Target, an ASCH domain-containing protein from Staphylococcus: MEHHMKLNNEPFQQIKNGTKTVEIRLHDEKRQQVRANDIIIFSHIEDKNKTIKVKVKETVEFPSFQALLKQYTNEEIGADKDTQLSQNLASLYNIYSQRDELDYGVLAINIRLIK

Starting nanobody (VHH): EVQLVESGGGLVQPGGSLRLSCAASGRTDAIFASAWYRQAPGKGRELVAGILFNGRTNYADSVKGRFTISRDNAKNTLYLQMNSLRPEDTAVYYCAAIGYRRTGESPYDPDFYQYWGQGTLVTVSS

Modelled complex:
Amino acid sequence: MEHHMKLNNEPFQQIKNGTKTVEIRLHDEKRQQVRANDIIIFSHIEDKNKTIKVKVKETVEFPSFQALLKQYTNEEIGADKDTQLSQNLASLYNIYSQRDELDYGVLAINIRLIK
Amino acid sequence: EVQLVESGGGLVQPGGSLRLSCAASGRTDAIFASAWYRQAPGKGRELVAGILFNGRTNYADSVKGRFTISRDNAKNTLYLQMNSLRPEDTAVYYCAAIGYRRTGESPYDPDFYQYWGQGTLVTVSS
């Protein structure tokens, strides 16, 4: 199954370079359809002609972003080595609401670049 | 880490009721699913009831309509209300919890549960 998602420039480049291997999303209705071995096509949010293709290695559900962040390294999620968990959490709450976190839970999508 | 402590077991006559409690402490904000399991003498551990972080519940067929799982988030306490008890409900009851669910893992397979209480004995006898 093939899924289409958007990325900001920084995570787009990190996945393209192979340094970011875990994508973080709400476990909303669209993400509930993502399964191991599925294909995700990421489009660059500023240039829809720029795309990258990844294979889903596994998905892991957590009750909250904080629980998820404790299971992965900064490198895996595309954060700087010295970034604190509270900084990563604040960044996620700039994108996602705590209400949606409570309603849906969160998803770690472990990916591998397809060349 | 999450620590789980059960209470509320005891001796009760057939048709009676008991309420089990499971107090959770530690990193209770990281719990994805909680469940009650039971183990009768000479038998394997079986699911009784489970509840997810979002409140969705699951029950074994043998207890549907008689048992109710619930959770008090303010007290970090999981409950099992057991009504219309039968001799075959006699078992050690265990509280269990898991922090996350991987693709392909059942949230109710006991082999994937990370945290377990010590158990509380329920005896249903005349």

The site centres on a target strand running from E58 to F62, where glutamates lie beside the nonpolar V60 and F62. P63 follows in a loop, with helical A67 and K70, the E101 to G105 stretch and A36 nearby. Numbering is sequential along each chain and follows no antibody scheme. All structures and binding effects here are computed estimates that only experiments could confirm.

## Trial 1: R102→K

R102 in CDR3 only grazes target E58, T59 and V60. With lysine there, predicted affinity is essentially unchanged, and the starting design remains the running best. K102 rests against E58 and forms a salt bridge with it, but either positive residue seems to serve beside this acid.

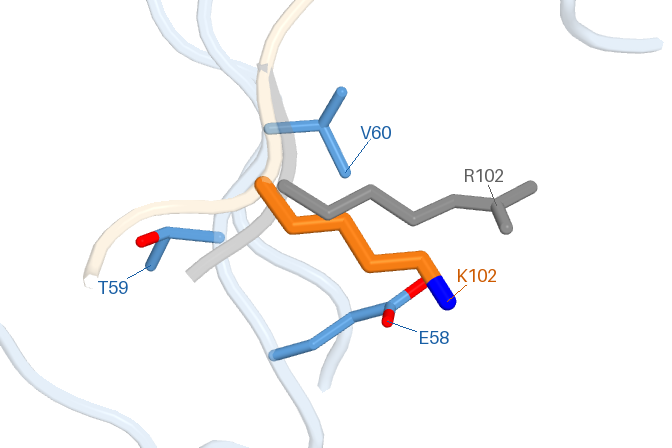
R102→K beside target E58, T59 and V60, with the old side chain gray, the new one orange and target residues blue. Only one of the repeated predictions is pictured each time, with dashes for its possible hydrogen bonds; a bond that most other predictions lack is treated as absent in the text.

## Trial 2: F32→N + Y100→R

F32 in CDR1 lies against target E61, F62 and P63, while Y100 in CDR3 covers V60 and F62. The pair underperforms severely in silico and is dropped. No reliable bound arrangement emerges. Taking two rings off a largely nonpolar patch is the likely cause, though their shares cannot be separated.

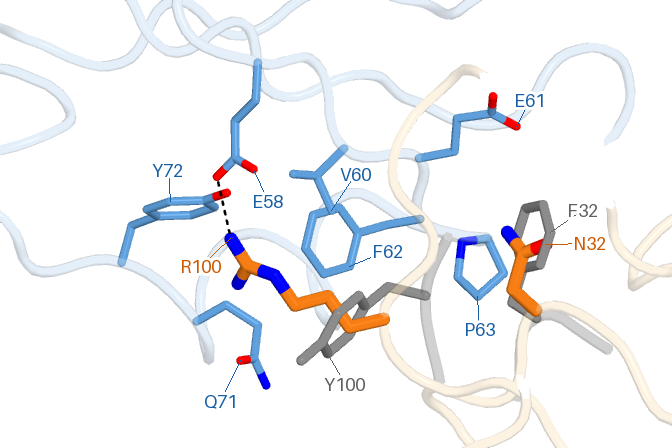
F32→N + Y100→R with target residues including V60, E61, F62 and P63.

## Trial 3: A30→L + F32→R

A30 in CDR1 brushes target P63 and A67, close to where binder F32 covers E61 through P63. These mutations are predicted to weaken binding greatly, and neither is kept. The nanobody cannot be placed with confidence. A charge replacing the ring, extra bulk at position 30, or both could be responsible.

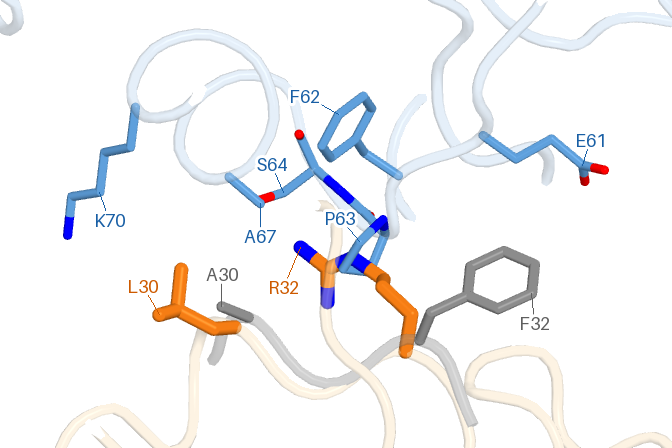
A30→L + F32→R laid onto the earlier design's pose, near target E61, F62, P63 and A67.

## Trial 4: F32→W + R101→I

Binder F32 shares target E61 with R101 of CDR3, which holds it through packing, a salt bridge and a hydrogen bond between backbones. The variant performs about like the running best in silico and is not adopted. W32 covers the same residues as F32. I101 loses the salt bridge but keeps the packing and backbone bond, and binder T103 gains a hydrogen bond to E61. Another aromatic seems acceptable at 32 and the salt bridge dispensable, although opposing effects could cancel.

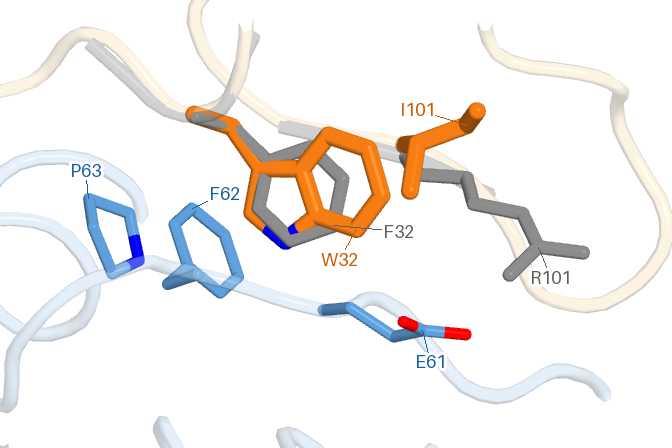
F32→W + R101→I with target E61, F62 and P63.

## Trial 5: T103→D

T103 in CDR3 pairs its backbone with that of target T59 and makes further hydrogen bonds to that residue's backbone and side chain. Predicted affinity is higher with aspartate, making this the running best. Binder D103 retains only the backbone pairing in this model, so the contacts do not explain the gain.

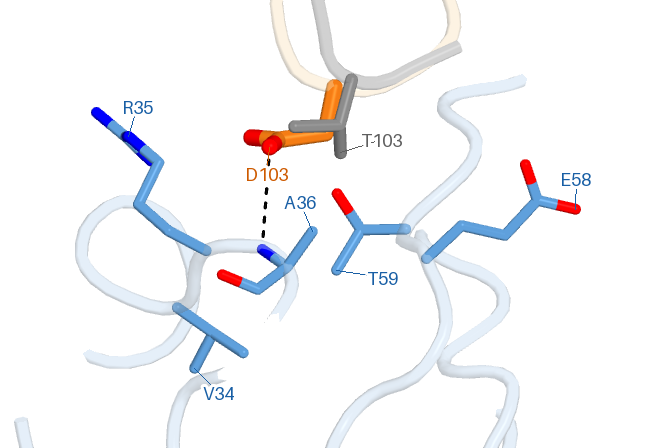
T103→D with target R35, A36, E58 and T59.

## Trial 6: R27→N + G99→T

R27 in CDR1 puts a positive charge near target K70, and G99 in CDR3 lightly touches F62 and P63. The combination outperforms the running best in silico, and both mutations carry forward. N27 has no lasting target contact, while T99 skims E61, F62 and P63. Elsewhere, binder N54 gains a hydrogen bond to the backbone of target D103, and binder D29 loses one to target Q66. Relief of charge repulsion is a plausible reason, but neither mutation is tested alone.

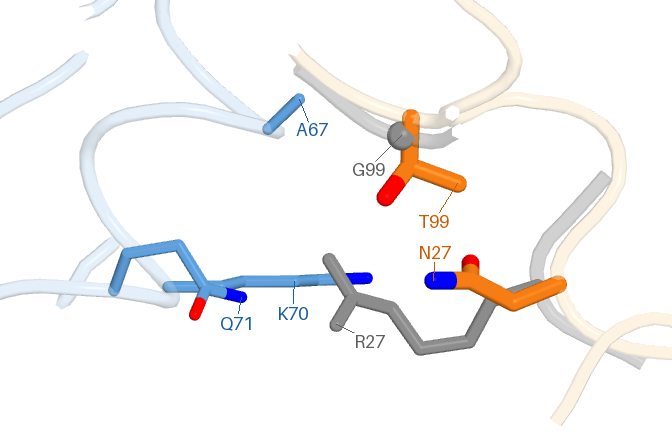
R27→N + G99→T with target A67, K70 and Q71.

## Trial 7: Y100→E

Binder Y100 sits against target V60 and F62. Glutamate leaves predicted affinity about level, so tyrosine stays. E100 meets the same residues, and binder R102 now leans on V60. The ring appears unnecessary here, perhaps because glutamate's carbon stem and the neighbouring arginine supply enough packing.

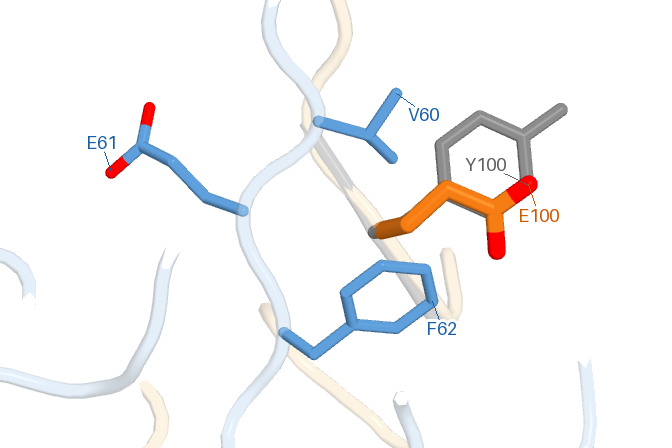
Y100→E with target V60, E61 and F62.

## Trial 8: A30→I

The binder's small A30 makes only glancing contact with target P63 and A67. Isoleucine is predicted to weaken binding and is set aside. I30 does pack against A67, but its branched bulk may be hard for CDR1 to accommodate.

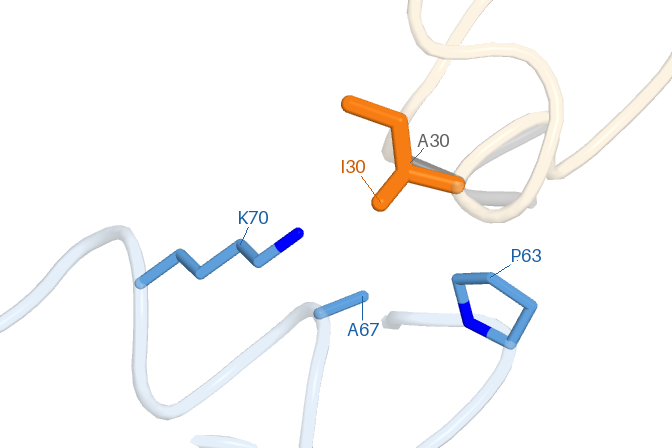
A30→I with target P63, A67 and K70.

## Trial 9: I31→L

I31 in CDR1 scarcely reaches target P63. The swap makes little difference to predicted affinity, and the running best stands. L31 is just as peripheral, which probably explains why a similar side chain has so little effect.

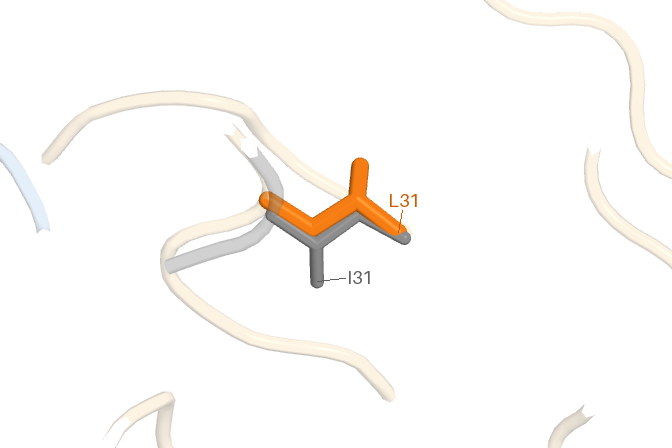
I31→L, with no target residue close enough to draw.

## Trial 10: F32→L + D103→R

Binder F32 covers target E61 through P63. In the running best, binder D103 bonds to the backbone of T59 and lies against E58 despite their like charges. Predicted affinity is far lower for the double mutant, which is discarded. L32 touches the same residues as F32. R103 keeps the backbone pairing, hydrogen bonds to target H27 and the backbones of Q32 and V34, and rests against Q32 and the positive R35. Repulsion from R35 or loss of the flat ring may outweigh the added bonds.

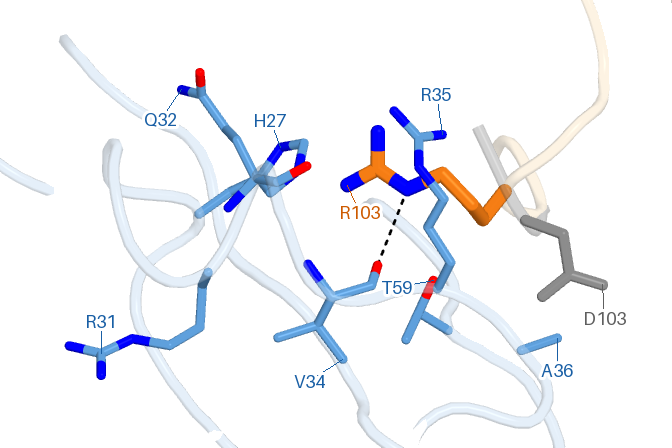
D103→R with target H27, Q32, V34, R35 and T59.

## Trial 11: F53→Y

F53 in CDR2 nestles against target P63, Y104 and G105. Adding a hydroxyl is predicted to weaken binding sharply, so phenylalanine remains. Y53 hydrogen bonds to the backbones of Y104 and G105 but no longer packs against Y104, and binder N54 loses its bond to target D103. The hydroxyl probably shifts the ring and its neighbour out of a close fit.

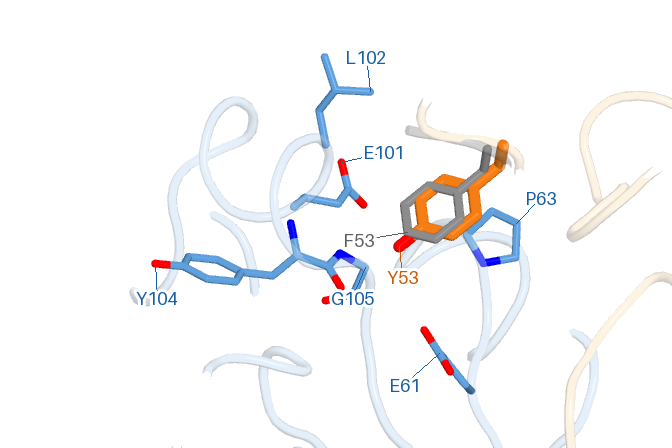
F53→Y with target residues including P63, Y104 and G105.

## Trial 12: F53→V + D103→H

Binder F53 contacts target P63, Y104 and G105, while binder D103 lies along E58 and T59. This variant underperforms by a wide margin in silico and goes no further. Its placement on the target is uncertain. Valine may be too short to replace the ring, though histidine could also contribute.

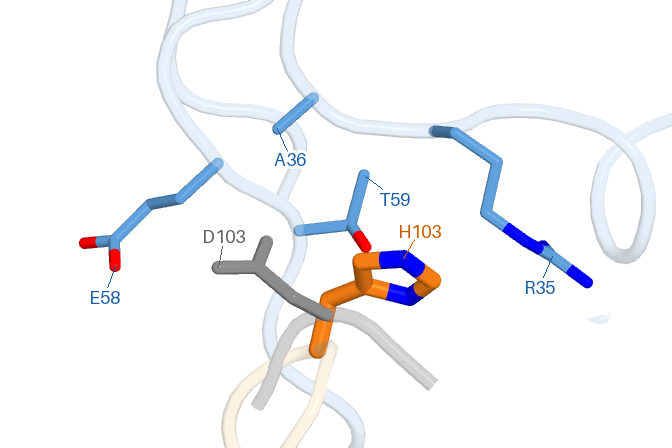
D103→H with target R35, A36, E58 and T59.

## Trial 13: F32→S

Here binder F32, the ring over target E61, F62 and P63, changes alone. Predicted affinity is much lower, and F32 is retained. Serine manages only a faint contact with P63. Lost packing is the likely cause, and it may also have contributed when asparagine and arginine occupied this position.

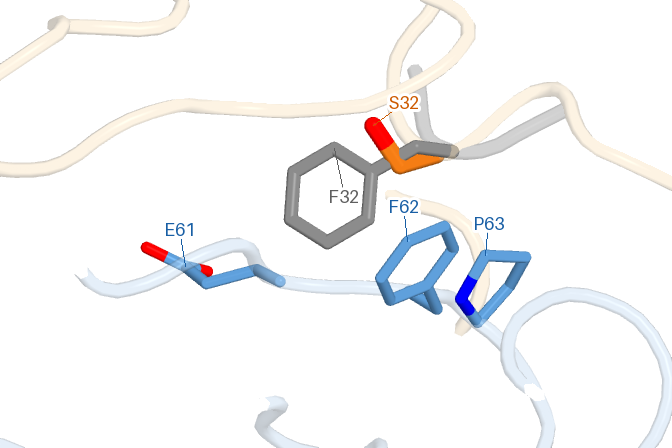
F32→S with target E61, F62 and P63.

## Trial 14: A30→G + T99→I

Both binder residues touch the target lightly, A30 at P63 and A67, and T99 at E61 through P63. The pair underperforms in silico and is left behind. G30 keeps alanine's faint contacts, and I99 grazes target F62, P63 and Q71. These small shifts explain little; a more flexible CDR1 or added bulk at 99 might be the cost.

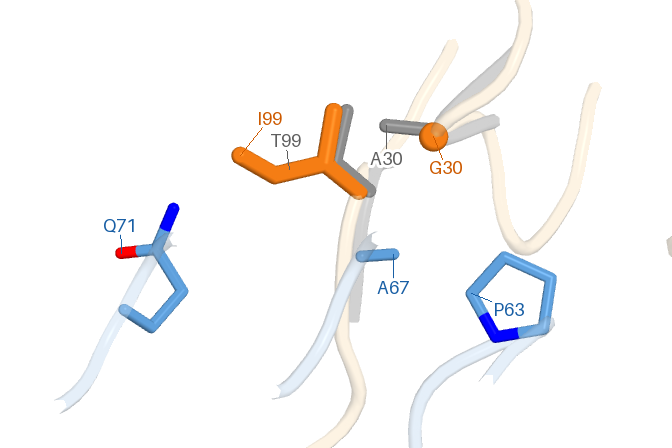
A30→G + T99→I with target P63, A67 and Q71.

## Trial 15: F53→R

The ring of binder F53 occupies the surface formed by target P63, Y104 and G105. Arginine gives a far lower predicted affinity and is rejected. The model finds no dependable binding position, suggesting that a flexible, charged side chain cannot stand in for this nonpolar ring.

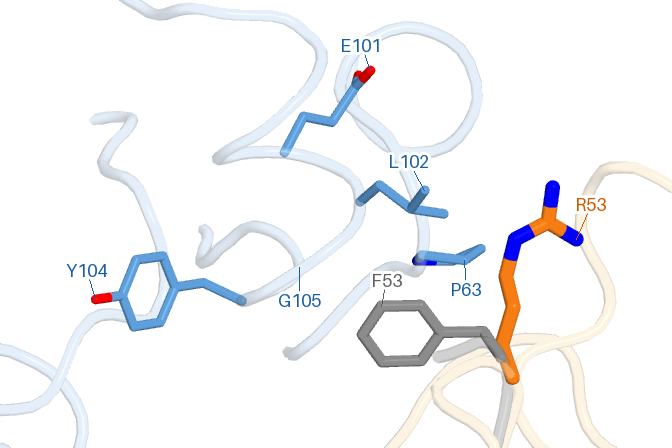
F53→R with target P63, E101, L102, Y104 and G105.

## Trial 16: Y100→F + D103→N

Binder Y100 rests on target V60 and F62, and binder D103 bonds to T59 beside the negative E58. Together the mutations are predicted to strengthen binding, and the variant becomes the running best. F100 preserves the packing, while N103 keeps the E58 contact and the bonds to the T59 backbone without carrying a charge. Removing that repulsion may help, but its effect cannot be separated from that of losing the tyrosine hydroxyl.

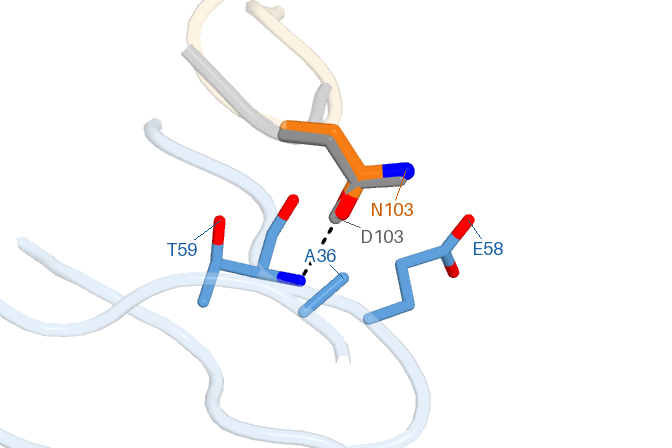
D103→N with target A36, E58 and T59.

## The resulting design

The best design overall comes from trial 16: EVQLVESGGGLVQPGGSLRLSCAASGNTDAIFASAWYRQAPGKGRELVAGILFNGRTNYADSVKGRFTISRDNAKNTLYLQMNSLRPEDTAVYYCAAITFRRNGESPYDPDFYQYWGQGTLVTVSS

It differs from the start by R27→N + G99→T + Y100→F + T103→N. Its predicted affinity is far higher, and its interface is modelled with confidence.

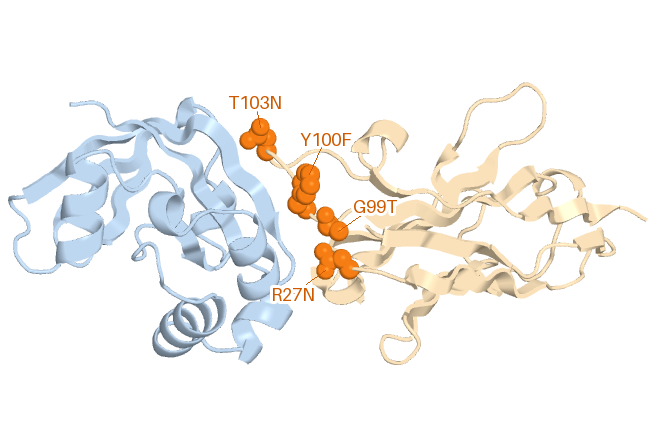
The whole final complex, with the target pale blue, the binder pale orange and side chains that differ from the start as orange spheres.

## What this target wants

The predictions favor aromatic rings at binder positions 32 and 53, both meeting target P63. Phenylalanine suits 32, and tryptophan is tolerated in the one pairing tried. Every variant with a non-aromatic residue there fares far worse, though only serine is tested alone. Position 53 looks stricter, since even tyrosine is very costly.

Along the target strand, the models favor backbone pairing from binder 101 to E61 and from binder 103 to T59. The best design adds salt bridges from binder R101 and R102 to target E61 and E58, although neither is shown to be essential. It places phenylalanine at 100, where glutamate is also tolerated, and neutral asparagine at 103. Arginine and histidine at 103 appear only in much poorer double mutants.

At the edge, the predictions favor alanine at binder 30, and a neutral residue at 27 together with threonine at 99. They argue against bulk at 30, suggest caution with positive charges near target K70 or R35, and above all disfavor giving up the aromatic packing at 32 or 53, even in variants that gain hydrogen bonds.